Designing a nanobody against DsrB

The starting design is a 126-residue nanobody that rests its CDR2 and CDR3 loops against protein DsrB from Rouxiella badensis.

Target: MGQIMKVNDLVTVKTDGGVRREGTVLEVETFYEGVMYLVALEDYPAGIWFFNESQSKDGTFVEPRDA

Starting design: QVQLVESGGGLVQAGGSLRLSCAVSGRTSSVAAVGWFRQAPGKEREFVAGILWDGGLTYVADSAKGRFTISRDNAKNSVYLQMDSLKPEDTALYYCAASRLKLLGGLGVARFYDYWGQGTQVTVSS

Structure prediction before any mutation:
């Protein structure tokens, strides 16, 4: 399990565009398999859910923006 | 109350293409995202691609990136998986699934999908 982000943290999220998008954490839900984040994006202010699975093969979806 | 029906599977030679379709019906107002999953014999089910129901964002798994494209036809309540440059390793039973959550990405997210289709077989010969 990597770093767990908190509500109001500034993050980047993995998308298909090849460039990670900037967002803000709105909610955090912890599960055995990983951590699920509701992340506000510019065009989705109510947020989109992303799952940082503990054993993901596609890498980390949500990362700290300063990392 | 939400039904998903896959079609478009079949037998194709390596390097070829197929287009899978997922027809979504019923209470489609409760659908926020659709994803494609696949399972080959003796392997774990894996996420392939996802799309928000409003069509704004997509994600394709790294194993299929550059070869597969997910899209939605608003007029038909259908989601498509265009599969190009197919390899024998792509052979699997392909499922579409729908979530009531606006969810994009995250492998292992099968638990967050509420409705599942029956699957369509894709077989890629060498």
């Amino acid at each position: 399990m990597g770093q767990i982000m908190k509500v109001n943290d500034l993050v980047t999220v993995k998308t298909d565009g090849g460039v990670r998008r900037e967002g803000t954490v709105l909610e955090v839900e912890t599960f055995y398999e990983g951590v699920m984040y509701l992340v506000a994006l510019e065009d989705y202010p109510a947020g989109i859910w992303f799952f940082n699975e503990s054993q993901s093969k596609d890498g980390t979806f949500v990362e700290p923006r300063d990392a | 109350q939400v039904q998903l029906v896959e079609s478009g599977g079949g037998l194709v030679q390596a390097g070829g293409s197929l287009r899978l379709s997922c027809a979504v019906s019923g209470r489609t107002s409760s659908v926020a995202a659709v994803g494609w999953f696949r399972q080959a014999p003796g392997k774990e089910r894996e996420f392939v691609a996802g799309i928000l129901w409003d069509g704004g964002l997509t994600y394709v798994a790294d194993s299929a990136k550059g070869r597969f494209t997910i899209s939605r036809d608003n007029a038909k309540n259908s989601v498509y998986l265009q599969m190009d440059s197919l390899k024998p390793e792509d052979t699997a039973l392909y499922y579409c699934a729908a979530s009531r959550l606006k969810l994009l990405g995250g492998l292992g997210v099968a638990r967050f999908y509420d409705y599942w289709g029956q699957g369509t077989q894709v077989t890629v010969s060498s």

Numbering is sequential along each chain, with no antibody scheme applied. CDR3 pairs backbone to backbone with target Trp49 and covers nearby hydrophobic residues, including Phe31, Met36, Phe50 and Phe51. CDR2 and the adjoining framework meet target Tyr44, Phe61 and the Lys14–Asp16 loop.

All structures and outcomes here are computed, and none has been confirmed by experiment. Every mutation is in the binder, and each mutant is compared with the parent, the best design so far.

1. Suppose Leu101→Met and Leu107→Arg are introduced into CDR3. What happens to binding? Prediction: it weakens. Met101 keeps target Trp49 and adds Met36, while Arg107 forms a salt bridge with target Glu53. However, binder residue 104 loses its backbone hydrogen bond to Trp49, which may outweigh those gains.

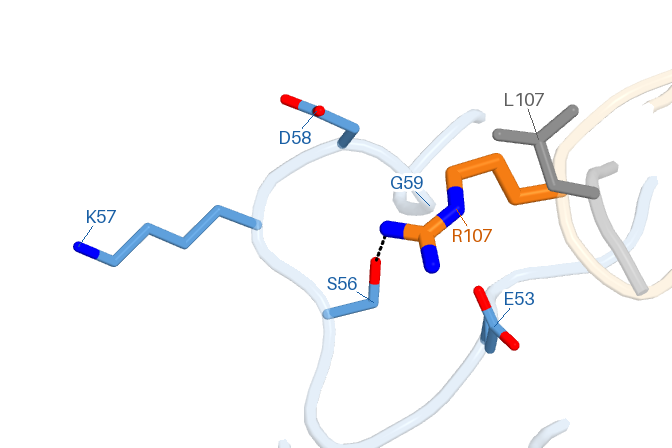
Leu107→Arg beside target Glu53, Ser56 and Asp58, with the old side chain gray, the new one orange and target residues blue. These views use one predicted model apiece and draw its polar contacts as dashes; the text follows the consensus of the predictions, so the two can differ.

2. If we introduce Gly56→Ser and Tyr59→His in CDR2, does binding go down? Prediction: yes, it drops. Ser56 gains a hydrogen bond to target Tyr44. But Tyr59 lies against target Lys14, Thr15 and Phe61 and hydrogen-bonds to Asp16 and Asp58, whereas the smaller histidine retains only Phe61.

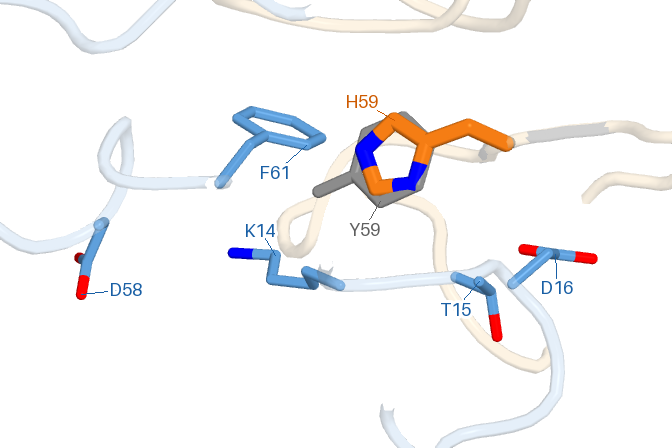
Tyr59→His with target Lys14, Thr15, Asp16, Asp58 and Phe61.

3. Is the mutant with Tyr59→Trp and Leu103→Met an improvement or a regression? Prediction: a regression. Tryptophan covers much the same target surface as tyrosine but makes neither hydrogen bond. Met103 adds target Met36 to its Trp49 contact, so the missing polar bonds are the likelier cost.

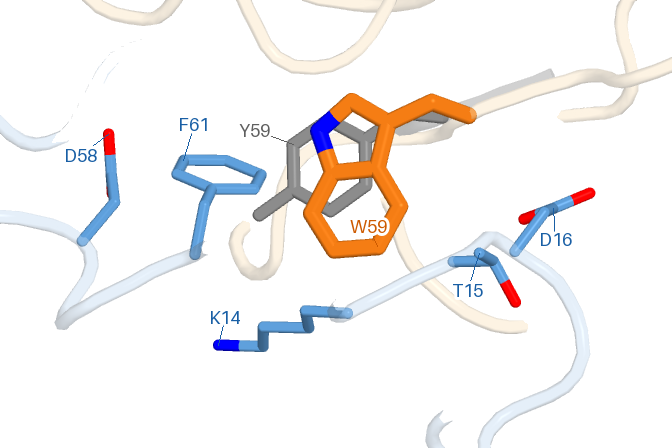
Tyr59→Trp with target Lys14, Thr15, Asp16 and Phe61.

4. What happens with Leu57→Thr and Tyr59→Phe? Prediction: binding probably weakens. Thr57 trades packing against target Tyr44 for a hydrogen bond. Phe59, lacking the hydroxyl, keeps target Lys14 and Phe61 but loses Thr15 and both hydrogen bonds. Either mutation could be responsible.

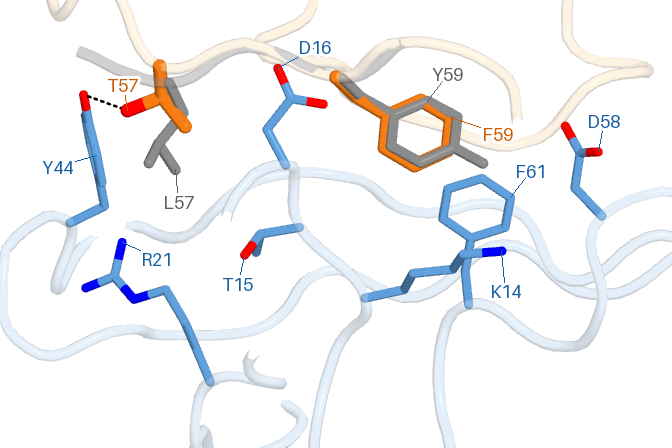
Tyr59→Phe and Leu57→Thr with target Lys14, Tyr44, Asp58 and Phe61.

5. Do Leu104→Met and Leu107→Tyr lower binding? Prediction: no, it holds steady. Methionine, similarly hydrophobic, preserves leucine's contact with target Phe50 and backbone bond to Trp49. Tyr107 rests on target Asp58 just as leucine does. The parent stays.

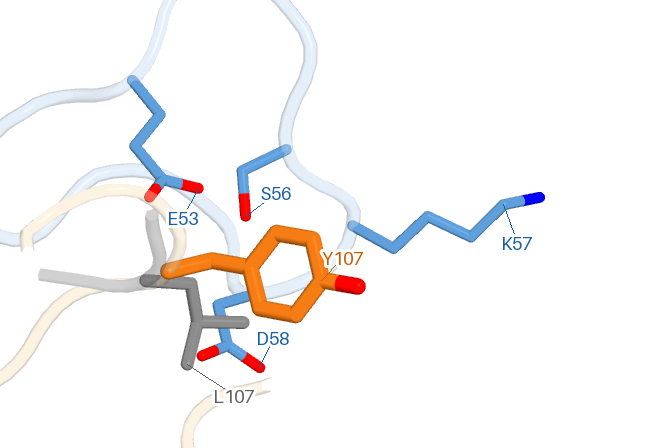
Leu107→Tyr near target Glu53 and Asp58.

6. Do Leu104→Phe, Leu107→Gly and Gly108→His together make an improvement or a regression? Prediction: an improvement. Phe104 extends beyond target Phe50 to Ile48 and Phe61 and adds a backbone bond to Phe51, suggesting that a ring fills this hydrophobic patch better. Gly107 gives up target Asp58 for a backbone bond to Glu53. His108 also bonds to Glu53 and touches Glu33. The credit cannot be divided, and all three mutations enter the new parent.

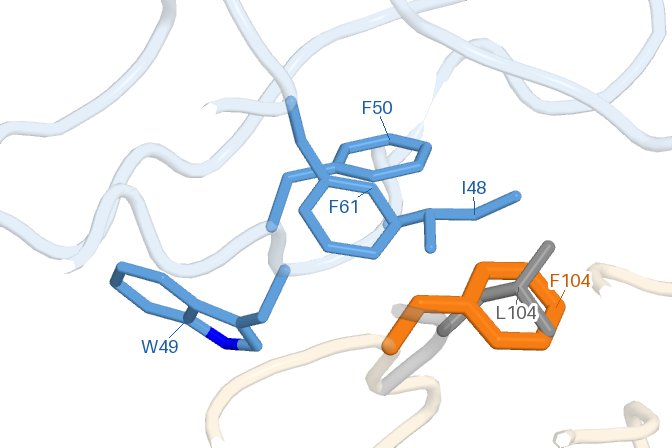
Leu104→Phe among target Ile48, Trp49, Phe50 and Phe61.

7. Suppose we make Asp54→Thr, Tyr59→His and Phe112→Arg. How does binding respond? Prediction: it weakens greatly, and no reliable bound structure emerges. In the parent, Asp54 hydrogen-bonds to target Tyr44, Tyr59 to Lys14, and Phe112 sits against Phe31, Met36 and Phe51. A charge in that hydrophobic cluster is plausibly costly, though the cause is unresolved.

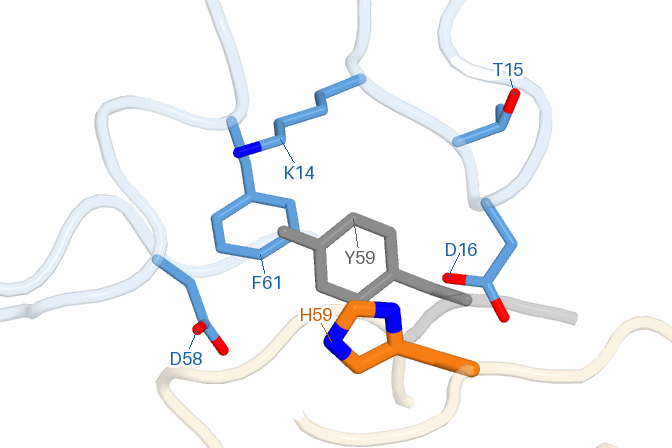
Tyr59→His with target Lys14, Thr15 and Phe61.

8. With Leu101→Ile, Phe104→Tyr and Arg111→Asn, does binding fall? Prediction: yes. Ile101 still meets target Trp49. Tyr104 reaches Thr15 and bonds to the Asp16 backbone, but loses Ile48 and the backbone bond to Phe51. Short, neutral Asn111 cannot maintain arginine's salt bridge with target Glu33, another possible cost.

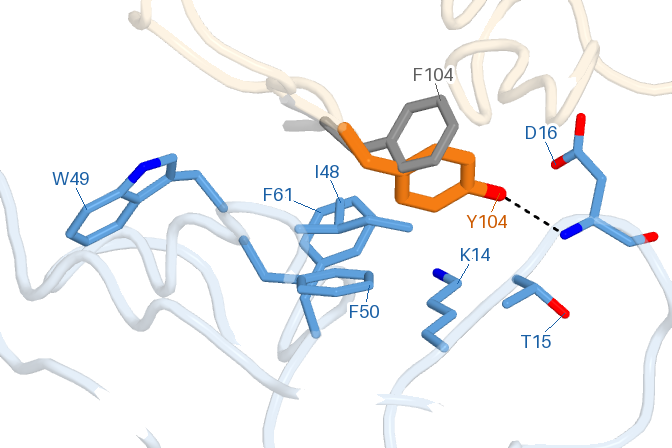
Phe104→Tyr with target Thr15, Asp16, Ile48 and Phe50.

9. Is the mutant carrying Lys102→Tyr and Gly106→Phe a step forward or back? Prediction: a step back. Tyr102 repeats lysine's contacts with target Tyr44, Ile48 and Trp49, and Phe106 adds Asp58 and Phe61. Meanwhile binder Phe104 slips off Ile48, so the extra bulk may disturb the loop.

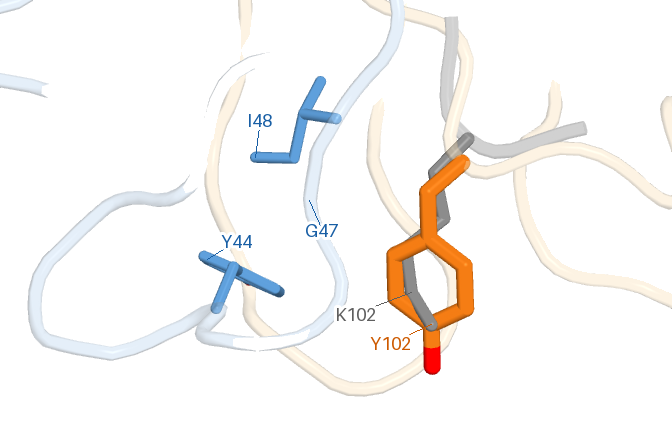
Lys102→Tyr beside target Tyr44, Gly47 and Ile48.

10. What would Ala32→Gly in CDR1 and Val109→Pro in CDR3 do to binding? Prediction: it would likely improve greatly. Residue 32 makes no consistent target contact either way. Pro109 keeps valine's contact with target Phe51 and adds Glu33, while neighboring His108 gains target Met36 and a bond to the Trp49 backbone. Proline may hold the loop in a favorable shape, although Gly32 could contribute indirectly. Both are carried forward.

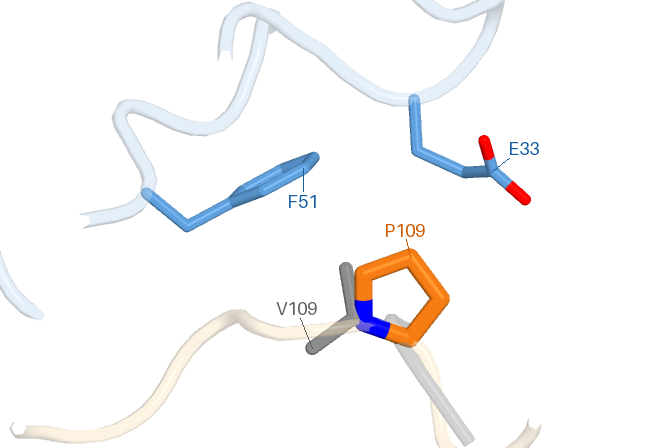
Val109→Pro beside target Glu33 and Phe51.

11. If we introduce Phe104→Glu and Gly107→Ala, does binding go down? Prediction: yes, steeply. Glu104 keeps target Phe50 and the Trp49 backbone bond, but loses Thr15 and Phe61 and brings a negative charge close to Asp16. That repulsion is a likely penalty. Ala107, like glycine, only grazes target Phe51 and Glu53.

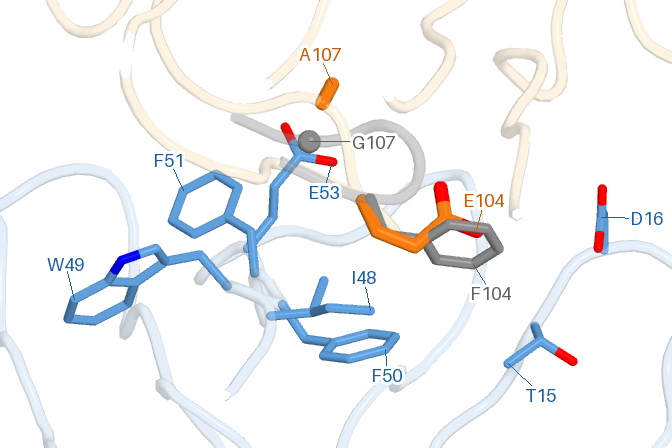
Phe104→Glu and Gly107→Ala with target Asp16, Phe50, Phe51 and Glu53.

12. Do Leu52→Lys, Phe104→Gln and Arg111→Tyr give an improvement or a regression? Prediction: a large regression, without a trustworthy model of the complex. Charged or polar groups replace leucine against target Tyr44 and Ile48, and phenylalanine against Phe50 and Phe61. The arginine that pairs with target Glu33 goes too. Any of these could matter.

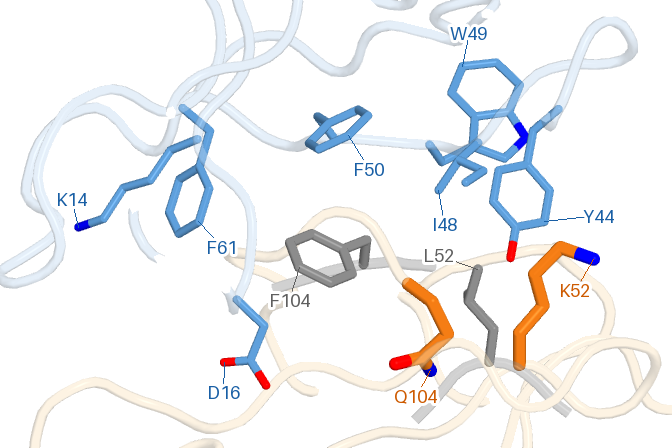
Phe104→Gln and Leu52→Lys with target Tyr44, Ile48, Phe50 and Phe61.

13. Suppose Asp54→Glu and Gly106→Asp are introduced. What becomes of binding? Prediction: it improves. Glu54 holds target Tyr44 through a backbone bond, and Asp106 settles against Phe61 as binder Phe104 leaves it. Binder Val60 regains a backbone bond to target Asp16, and Lys102 returns to Ile48. Neither acid forms a salt bridge, so the benefit may lie in how the loops sit. This mutant becomes the parent.

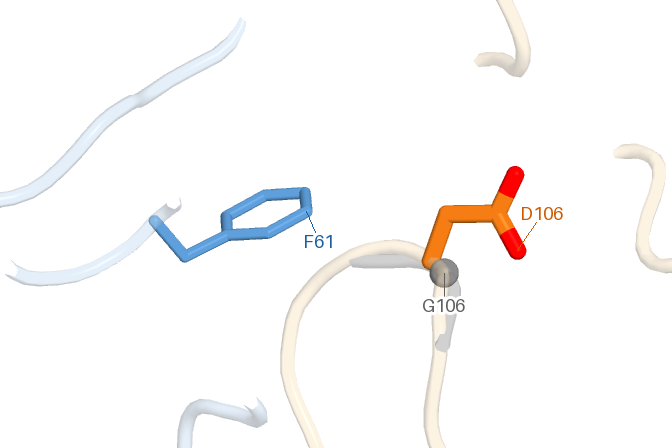
Gly106→Asp beside target Phe61.

14. Does binding drop with Leu57→Ser and Gly107→Pro? Prediction: yes, sharply. Serine gives up leucine's packing and backbone bond with target Tyr44. Pro107 touches target Glu53, but binder Phe104 loses Ile48 and Tyr59 loses Thr15. Proline may restrict a backbone that glycine leaves free to turn.

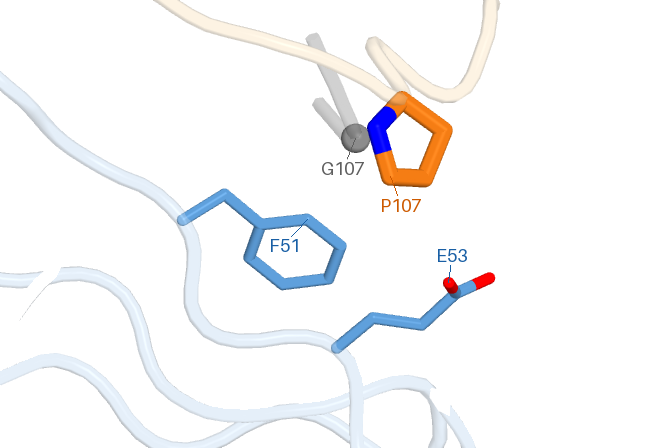
Gly107→Pro near target Phe51 and Glu53.

15. Is the mutant with Leu57→Gln and Phe112→Met better or worse? Prediction: neither; it performs on par. Gln57 loses the backbone bond but is long enough to lie against target Tyr44. Met112 loses target Phe51 yet keeps Phe31 and Met36, suggesting that a flexible hydrophobic chain can serve here. Neither is carried forward.

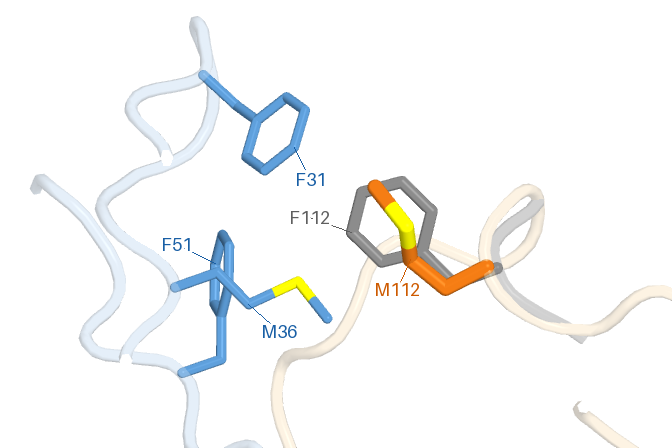
Phe112→Met among target Phe31, Met36 and Phe51.

16. What follows from Gly55→Thr, Tyr59→Met and Pro109→Gln? Prediction: binding weakens severely, and the placement on the target becomes uncertain. The mutant enlarges a glycine near target Tyr44, removes the ring lying against Thr15, Asp16 and Phe61, and replaces the proline against Glu33 and Phe51. Their effects cannot be separated.

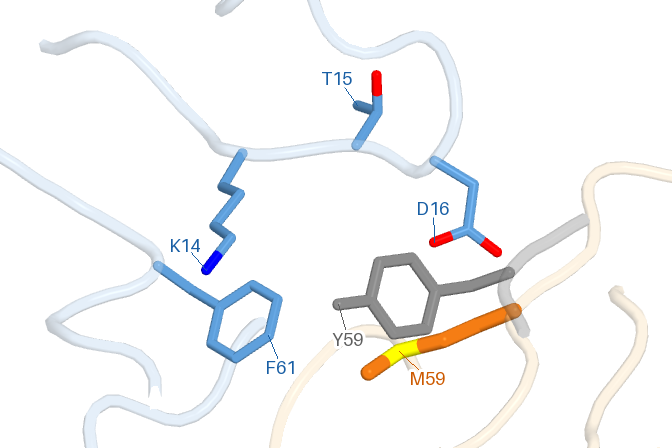
Tyr59→Met with target Thr15, Asp16 and Phe61.

17. If we make Gly56→Ser, Gly105→Thr and Asp106→Gly, does binding decline? Prediction: yes, by a lot. Ser56 gains a backbone bond to target Tyr44 while binder Glu54 loses one. Thr105 reaches target Phe51, but Gly106 scarcely meets Phe61, and binder Phe104 and His108 lose Thr15 and Met36 respectively. Moving the glycines may reshape the loops unfavorably.

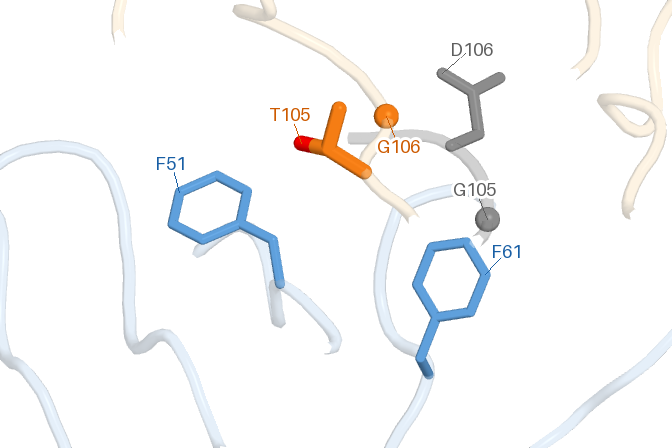
Asp106→Gly and Gly105→Thr near target Phe51 and Phe61.

18. Are Gly55→Leu and Gly107→Met an improvement or a regression? Prediction: a large regression. Leu55 gains target Tyr44 and Ile48, but binder Leu52 and Glu54 lose Tyr44, as though displaced. Met107 adds bulk while only brushing target Phe51.

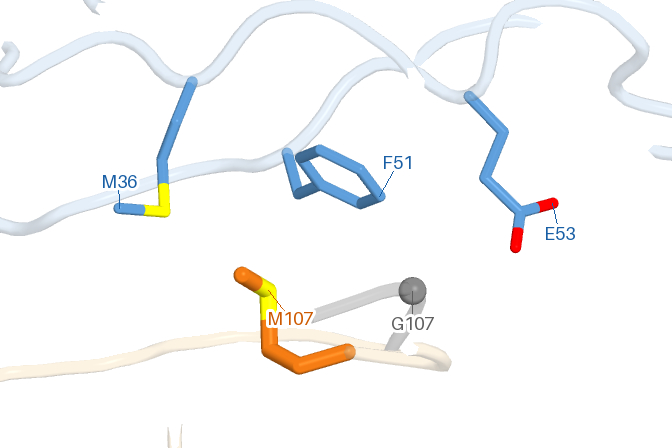
Gly107→Met near target Met36, Phe51 and Glu53.

19. Suppose we introduce Leu52→Phe and Phe104→Arg. What happens to binding? Prediction: it weakens greatly, leaving no dependable bound structure. A larger ring may crowd leucine's place against target Tyr44 and Ile48. Arginine probably suits the hydrophobic surface of Ile48 and Phe50 poorly, though neither mutation is tested alone.

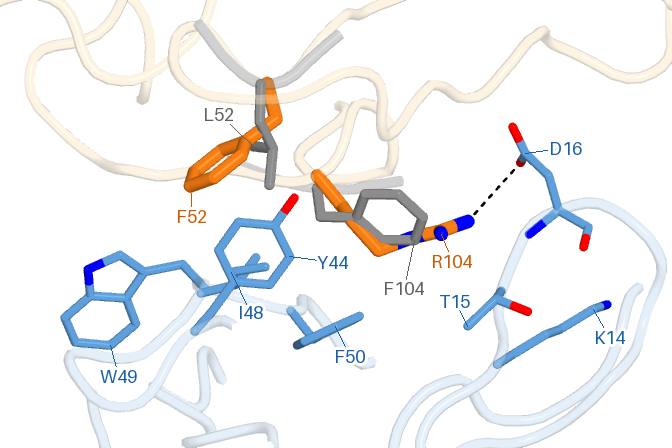
Phe104→Arg and Leu52→Phe with target Tyr44, Ile48 and Phe50.

The best design is mutant 13, predicted to bind far better than the start, with a confidently modelled interface. It carries Ala32→Gly, Asp54→Glu, Leu104→Phe, Gly106→Asp, Leu107→Gly, Gly108→His and Val109→Pro.

Final design: QVQLVESGGGLVQAGGSLRLSCAVSGRTSSVGAVGWFRQAPGKEREFVAGILWEGGLTYVADSAKGRFTISRDNAKNSVYLQMDSLKPEDTALYYCAASRLKLFGDGHPARFYDYWGQGTQVTVSS

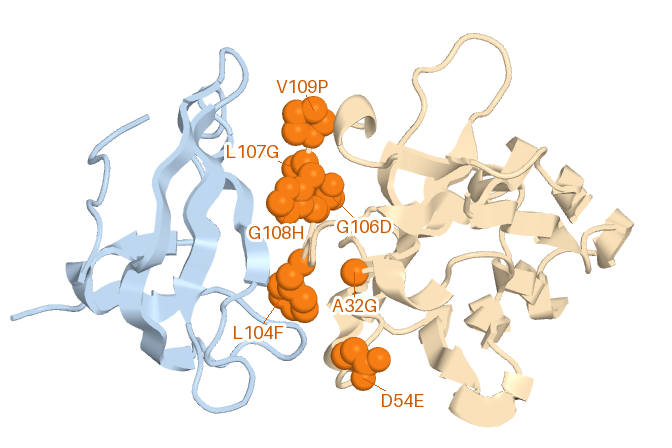
The final complex, with the target pale blue, the binder pale orange and side chains that differ from the start as orange spheres.

What does this target want from a binder? Because mutations come in groups, each preference is an inference. The predictions favor a CDR3 that pairs with the backbone of target Trp49 through binder residues 102 and 104 and covers the surrounding hydrophobic surface. That means phenylalanine at 104 against target Ile48 and Phe50, histidine at 108 and proline at 109 over Phe51, and phenylalanine or methionine at 112 against Phe31 and Met36. Binder Asp106 rests on target Phe61, and Arg111 supplies a positive charge for Glu33.

In CDR2, the predictions favor tyrosine at 59 against the target's Thr15–Asp16 loop, leucine at 52 and glutamate at 54 beside target Tyr44, and a side chain at 57 long enough to reach that ring. They disfavor charged or polar groups at 104, arginine at 112, and replacing the glycines at 55, 56, 105 and 107 in the final loops. Extra contacts appear to help little when they unsettle those already in place.